Scientist: The site is a mostly helical surface where greasy side chains lie among polar and charged ones. How should a nanobody cover both kinds? The target is an HPt domain-containing protein from Ruegeria profundi.

Target: MADLPLDADIFDTLQDTMGEGFVEDLVNTFLEEAPGLIKEMKAAMVVGDADKFRRGAHSLKSNANVFGATDLAKQARQLELGGLNSDNGPQIEALEDRYAEASAALIEWRDG

Starting nanobody: QVQLVESGGGLVQAGGSLRLSCAASGATSSLQIMTWFRQAPGKEREFVAAVNLRTGDTTYLPSVKGRFTISRDNAKNTVYLQMSSLKPEDTAVYYCGGIAVTRGGFFEFLFYWGQGTQVTVSS

Structure prediction before any mutation:
């Protein structure tokens, strides 16, 4: 099965509840704010703030699930559960890759 | 943390009017969008109308545009759906929904919805 950046059932349900125009508003807000969550997690790594790291991961997981970005949510969940550790560098790079995939899909939906 | 309560549903003759209310309580300052959606038995959920609480911008399902009006009273934390020229096809449970965006910590979307109110339009 090809990995889809967005779960269609989740994303369609969002549109059926909110209307397409307001889903676009949510997408724009996510694209605008989500990089800040990743930035906060990186800053937390530098200073050793485990709570802030987990909170950023939690928020990113929760927000990704809104749109059905399940691979991004899974990566964020792993970071939330694992917390600060020696593997965080590669884990954050993987998170950024999953964010890039999700954001591209959301942009394609919005603009296409 | 936000509670939404719908009211104003009932039985009405085709061509008639009803006004639905959705009262929000709790941590309402974070609400940014309020929406109405509906579901008839055996049918999928259907978006009806929404309003951006910051801008006042509204959007409507095409089949109700011109017949339904969403409006708000921010002082009462209440959103209304004025329904006119009602048709039997409008028969459904109408649900109020709300979307909040948290600001006091990390950015997060929060979704709330109420219990629904029945609207029945008879011929």
């Amino acid at each position: 099965m090809a990995d889809l950046p967005l779960d269609a059932d989740i994303f369609d349900t969002l549109q059926d509840t909110m209307g397409e125009g307001f889903v676009e508003d949510l997408v724009n807000t996510f694209l605008e704010e989500a990089p800040g969550l990743i930035k906060e997690m990186k800053a937390a790594m530098v200073v050793g703030d485990a709570d802030k790291f987990r909170r950023g991961a939690h928020s990113l997981k929760s927000n990704a699930n809104v749109f059905g970005a399940t691979d991004l949510a899974k990566q964020a969940r792993q970071l939330e559960l694992g917390g600060l550790n020696s593997d965080n560098g590669p884990q954050i790079e993987a998170l950024e890759d999953r964010y890039a995939e999700a954001s591209a899909a959301l942009i394609e939906w919005r603009d296409g | 943390q936000v509670q939404l309560v719908e009211s104003g549903g009932g039985l009405v003759q085709a061509g008639g009017s009803l006004r639905l209310s959705c009262a929000a309580s709790g941590a309402t300052s974070s609400l940014q969008i309020m929406t109405w959606f509906r579901q008839a038995p055996g049918k999928e959920r259907e978006f009806v109308a929404a309003v951006n609480l910051r801008t006042g911008d509204t959007t409507y399902l095409p089949s109700v545009k011109g017949r339904f009006t969403i409006s708000r009273d921010n002082a009462k934390n209440t959103v209304y759906l004025q329904m006119s020229s009602l048709k039997p096809e409008d028969t459904a449970v109408y649900y109020c929904g709300g979307i909040a965006v948290t600001r006091g910590g990390f950015f997060e979307f929060l979704f709330y919805w109420g219990q629904g109110t029945q609207v029945t339009v008879s011929s």

Colleague: Every structure and outcome here is a computed view of the interface, not a laboratory measurement. Numbering is sequential along each chain, with no antibody scheme. Each step alters the nanobody and is compared with the baseline, the best design so far.

Scientist: Phe107 in CDR3 packs against target Thr29, Phe30, Glu33, Leu37 and Asn63. Does Phe107Tyr damage the interface?

Colleague: Yes, predicted binding suffers. Tyrosine keeps a backbone hydrogen bond to target Asn63 but loses Phe30 and Leu37, whose greasy surface probably suits a hydroxyl poorly.

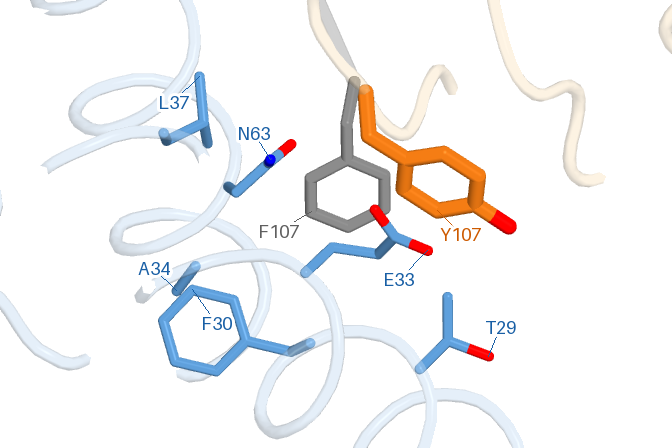
Phe107Tyr near target Phe30 and Leu37, with the old side chain gray, the new one orange and target residues blue. Here and below, any dashes link polar atoms that lie close in one sampled model; the discussion ignores those that don't recur across predictions.

Scientist: Does Phe107Gly, removing that same ring, gain or lose affinity?

Colleague: It loses a great deal of predicted affinity. No reliable pose emerges, suggesting that the ring is an anchor.

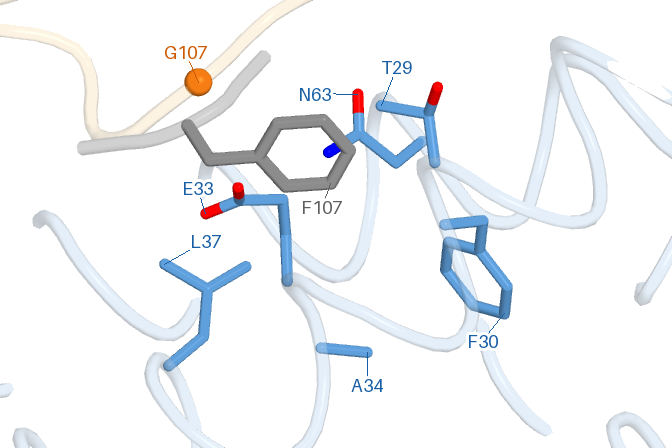
Phe107Gly with target Thr29, Phe30, Glu33 and Leu37.

Scientist: Gln32 in CDR1 makes no lasting target contact. Is Gln32Arg a gain-of-affinity replacement?

Colleague: No, it reduces predicted affinity. Arginine only grazes target Thr29, which hardly explains the loss.

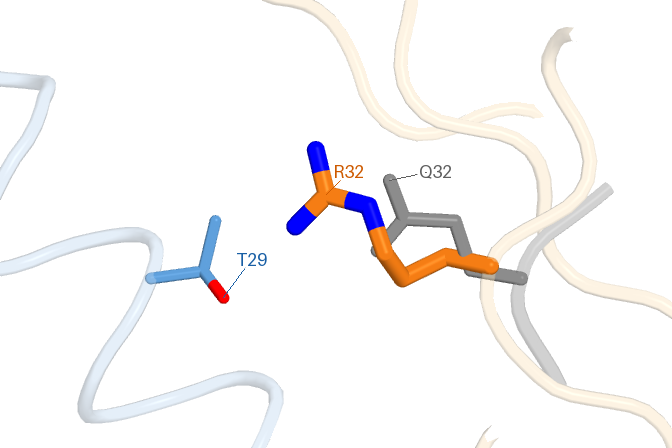
Gln32Arg with target Thr29.

Scientist: Phe106 in CDR3 rests on target Lys52, Arg55 and Gly56. Before I order Phe106Asp, does it hurt binding?

Colleague: Yes, binding is expected to suffer. Aspartate forms a salt bridge with target Arg55 but leaves Lys52 and Gly56, and nanobody Glu108 loses its hydrogen bond to target Ser62. An exposed ion pair apparently cannot replace the ring's broad packing.

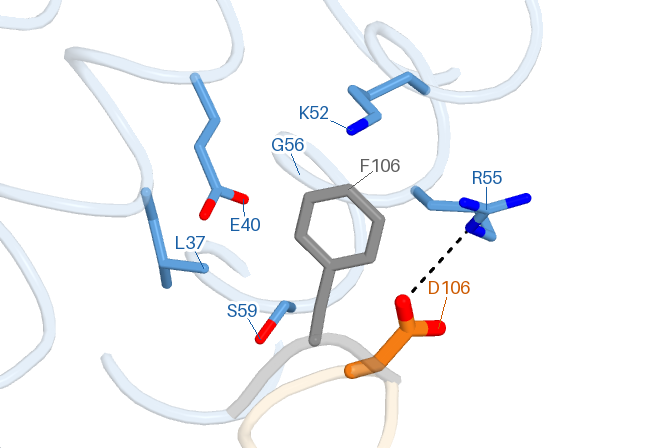
Phe106Asp with target Lys52, Arg55 and Gly56.

Scientist: Val51 in CDR2 just brushes target Phe22. Would Val51Leu harm the interface?

Colleague: No, predicted binding holds. Leucine is equally marginal there, so the baseline keeps valine.

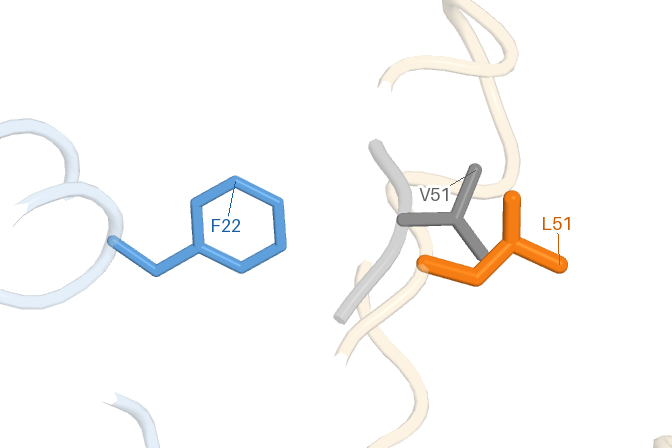
Val51Leu with target Phe22.

Scientist: Phe111 in CDR3 sits against target Leu14, Met18, Leu26 and Val66. Which way does Phe111Asp move affinity?

Colleague: Sharply down, in the prediction, and no dependable pose remains. Burying a charge among those hydrocarbon-rich side chains is probably too costly.

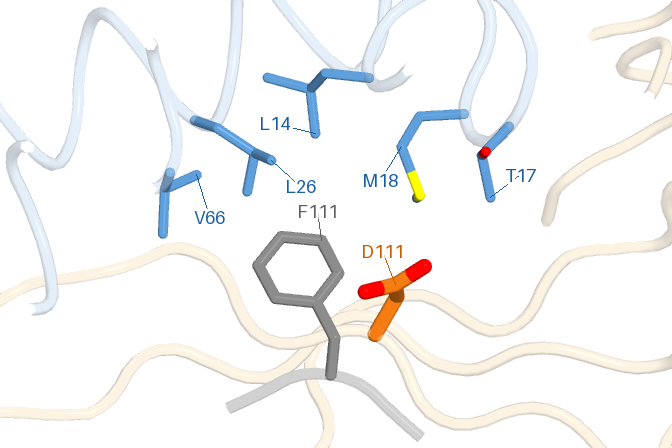
Phe111Asp, laid onto the earlier design's pose, with target Leu14, Met18, Leu26 and Val66.

Scientist: Ser29 in CDR1 has no steady partner on the target. Does Ser29Asp raise affinity?

Colleague: No, predicted affinity is about the same. Aspartate finds no partner either, and the starting design remains the baseline.

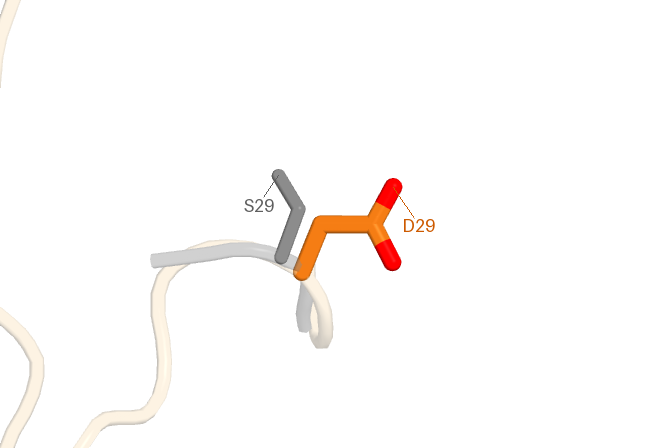
Ser29Asp, with no target residue near enough to draw.

Scientist: Thr59 in CDR2 leans on target Phe22. Would ordering Thr59Lys cost me binding?

Colleague: No, it is predicted to help, and it joins the baseline. Lysine keeps that contact, while nanobody Phe47 adds packing against target Asp16. Its long carbon chain may cover the ring better, though the contacts don't settle that.

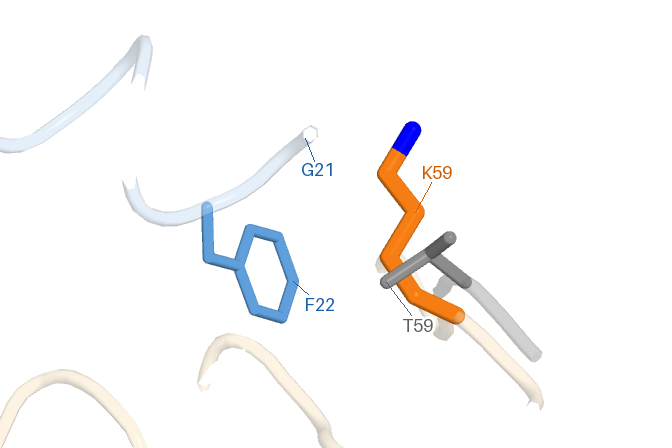
Thr59Lys with target Gly21 and Phe22.

Scientist: Asp57 in CDR2 skims target Phe22. Does Asp57Glu weaken the interface?

Colleague: No, binding likely holds in the model. Glutamate reaches Phe22 properly but nears the like-charged target Asp25, and the effects may cancel. The baseline keeps aspartate.

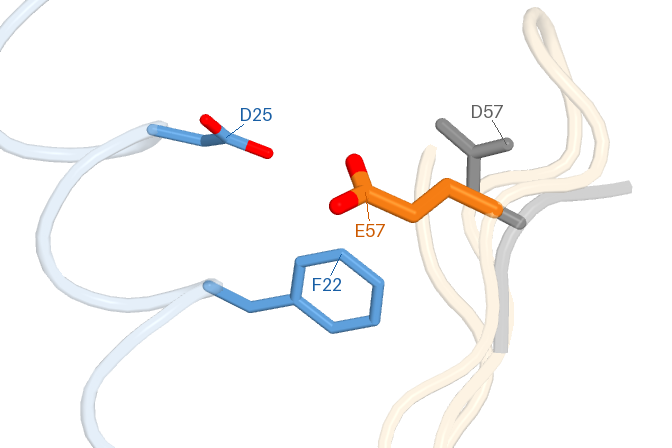
Asp57Glu with target Phe22 and Asp25.

Scientist: Phe109 in CDR3 nestles among target Leu26, Thr29, Phe30, Asn63, Val66 and Phe67. Does Phe109Tyr gain or lose affinity?

Colleague: Predicted affinity falls steeply. Tyrosine hydrogen-bonds to the target backbone at Leu26 and Phe30, but loses the packing on Phe30 and the backbone bond to Asn63. Nanobody Ile33 and Phe47 shed contacts too. Accommodating the hydroxyl seems to shift the whole fit.

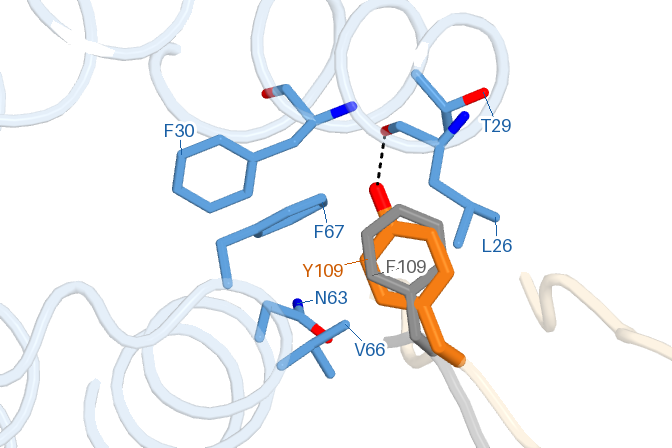
Phe109Tyr with target Leu26, Phe30, Asn63 and Phe67.

Scientist: Back to Gln32, which has no stable target contact. Does Gln32Trp increase affinity?

Colleague: Yes, predicted affinity improves, and the replacement is carried forward. Tryptophan lies against target Asp25 and Leu26, although nanobody Phe107 lets go of target Phe30 and Leu37. A broad ring probably finds packing that arginine's flexible chain does not.

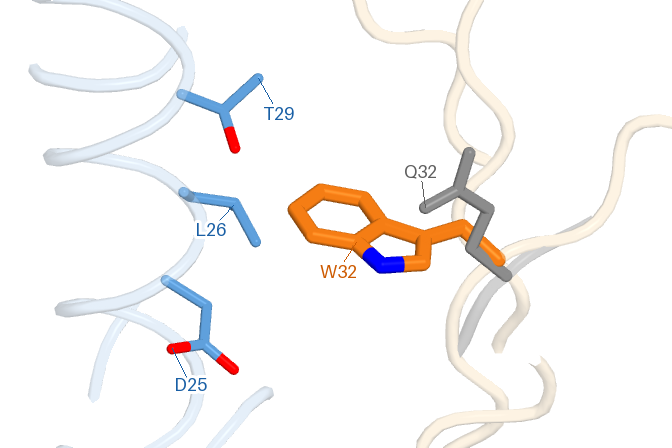
Gln32Trp with target Asp25, Leu26 and Thr29.

Scientist: Phe107 now packs against target Thr29, Glu33 and Asn63. If I order Phe107Arg, does binding suffer?

Colleague: Yes, severely, by the prediction. Arginine makes a salt bridge with target Glu33 and keeps the backbone bond to Asn63, but the ring's packing is gone. As with tyrosine and glycine, nonpolar coverage seems to be what is missed.

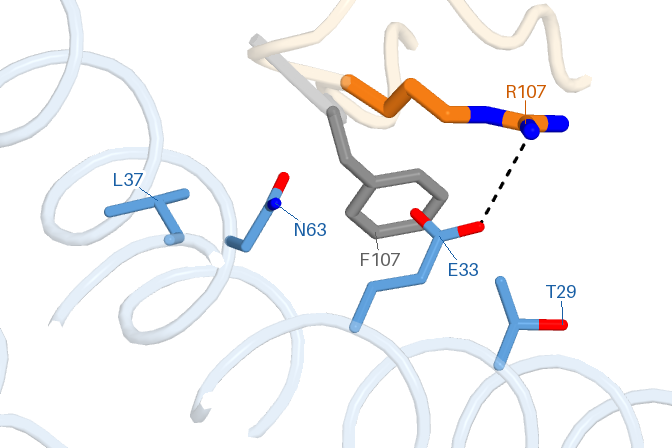
Phe107Arg with target Thr29, Glu33 and Asn63.

Scientist: Phe111 currently contacts target Leu14, Leu26 and Val66. Does Phe111Tyr damage the interface?

Colleague: Yes, modelled binding weakens. Tyrosine hydrogen-bonds to target Thr17 and packs against Met18, but abandons its former partners. Satisfying the hydroxyl may draw the ring out of place.

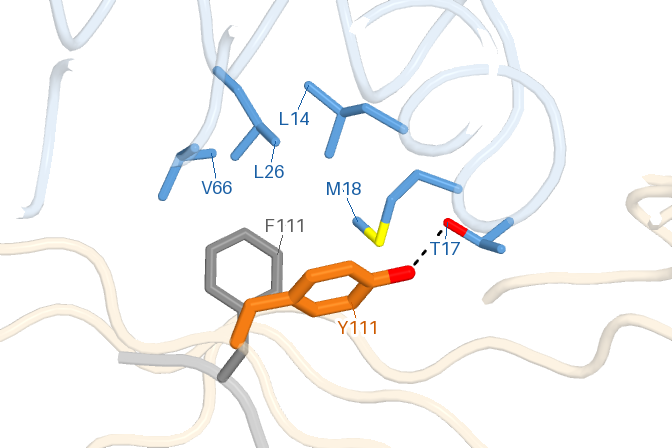
Phe111Tyr with target Leu14, Thr17, Met18, Leu26 and Val66.

Scientist: And does Phe111His, in that same pocket, gain or lose affinity?

Colleague: It loses heavily in predicted affinity. Histidine scarcely reaches target Leu14 and Val66, and nanobody Phe109 also loses Val66. A new hydrogen bond from nanobody Arg45 to target Thr13 doesn't compensate. The ring is probably too small and polar.

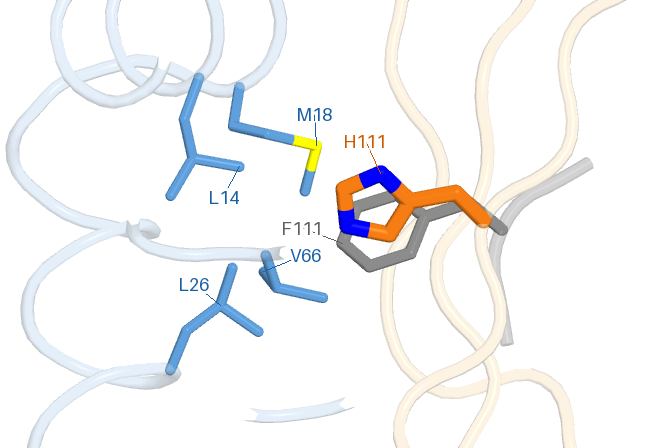
Phe111His with target Leu14, Met18, Leu26 and Val66.

Scientist: Ile99 in CDR3 presses on target Met18. Is Ile99Val a gain-of-affinity replacement?

Colleague: Yes, computed affinity rises, so valine enters the baseline. It still contacts Met18, and nanobody Phe111 trades target Leu26 for Met18. One carbon fewer may let the neighbours settle while preserving the packing.

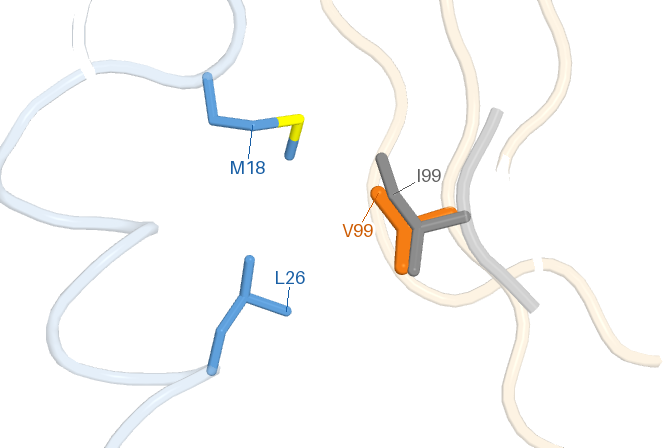
Ile99Val with target Met18 and Leu26.

Scientist: Ala50 in CDR2 lies against target Phe22. Before Ala50Val goes on the order sheet, does it hurt?

Colleague: Yes, predicted binding suffers badly. Valine is bigger yet only grazes target Met18 and Phe22. Its branches probably crowd a close fit and hold the surfaces apart.

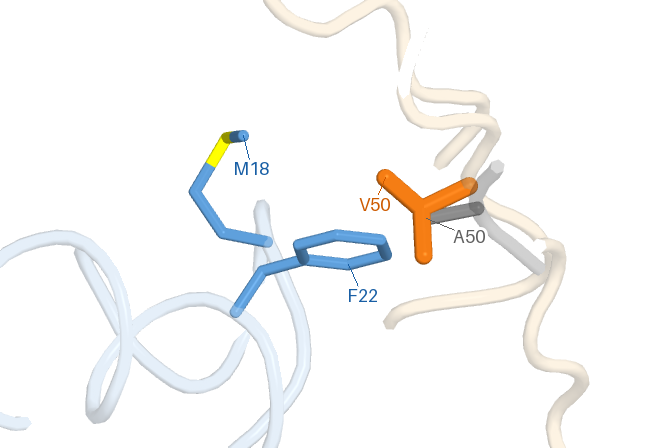
Ala50Val with target Met18 and Phe22.

Scientist: Val99 packs against target Met18. Does Val99Ala impair the interface?

Colleague: Yes, a large loss of binding is predicted. Alanine hardly reaches Met18, and nanobody Glu108 loses a hydrogen bond to target Ser59. Alanine seems to underfill a space that isoleucine may overfill, so valine stays.

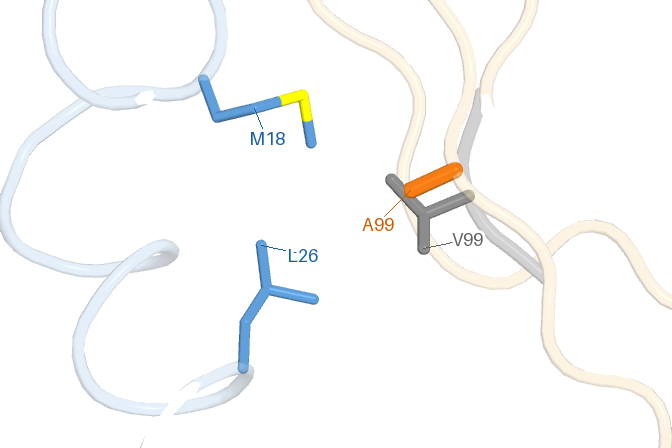
Val99Ala with target Met18 and Leu26.

Scientist: Which design is best overall?

Colleague: The one carrying Gln32Trp, Thr59Lys and Ile99Val. It is predicted to bind far better than the start, with a confidently modelled interface.

Final nanobody: QVQLVESGGGLVQAGGSLRLSCAASGATSSLWIMTWFRQAPGKEREFVAAVNLRTGDTKYLPSVKGRFTISRDNAKNTVYLQMSSLKPEDTAVYYCGGVAVTRGGFFEFLFYWGQGTQVTVSS

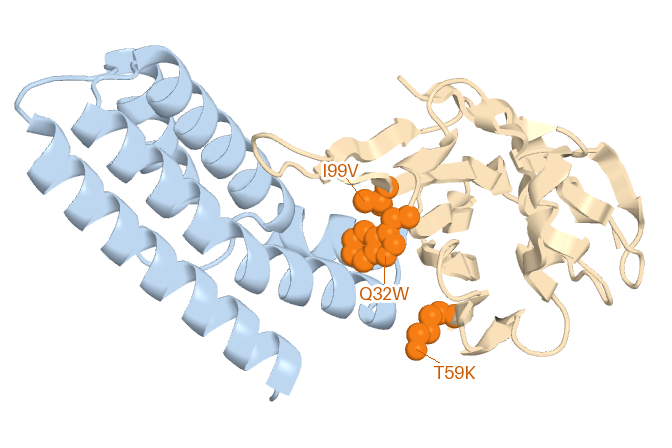
The whole final complex, with the target pale blue, the nanobody pale orange and side chains that differ from the start as orange spheres.

Scientist: So what does this target want from a binder?

Colleague: The predictions favor nonpolar rings in CDR3: Phe106 over target Lys52 and Arg55, Phe107 against Thr29 and Glu33, Phe109 among Leu26, Phe30 and Phe67, and Phe111 against Leu14, Met18 and Val66. Nanobody Phe107 and Phe109 also make backbone hydrogen bonds to target Asn63.

Around that core, they favor a broad ring at nanobody position 32, a mid-sized valine at 99 against target Met18, and a small alanine at 50 and a long lysine at 59 beside target Phe22. Nanobody positions 29, 51 and 57 tolerate the changes tried. Avoid extra bulk at 50, shrinking 99 to alanine, and swapping the CDR3 phenylalanines for polar or charged residues, even when a new hydrogen bond or salt bridge is on offer.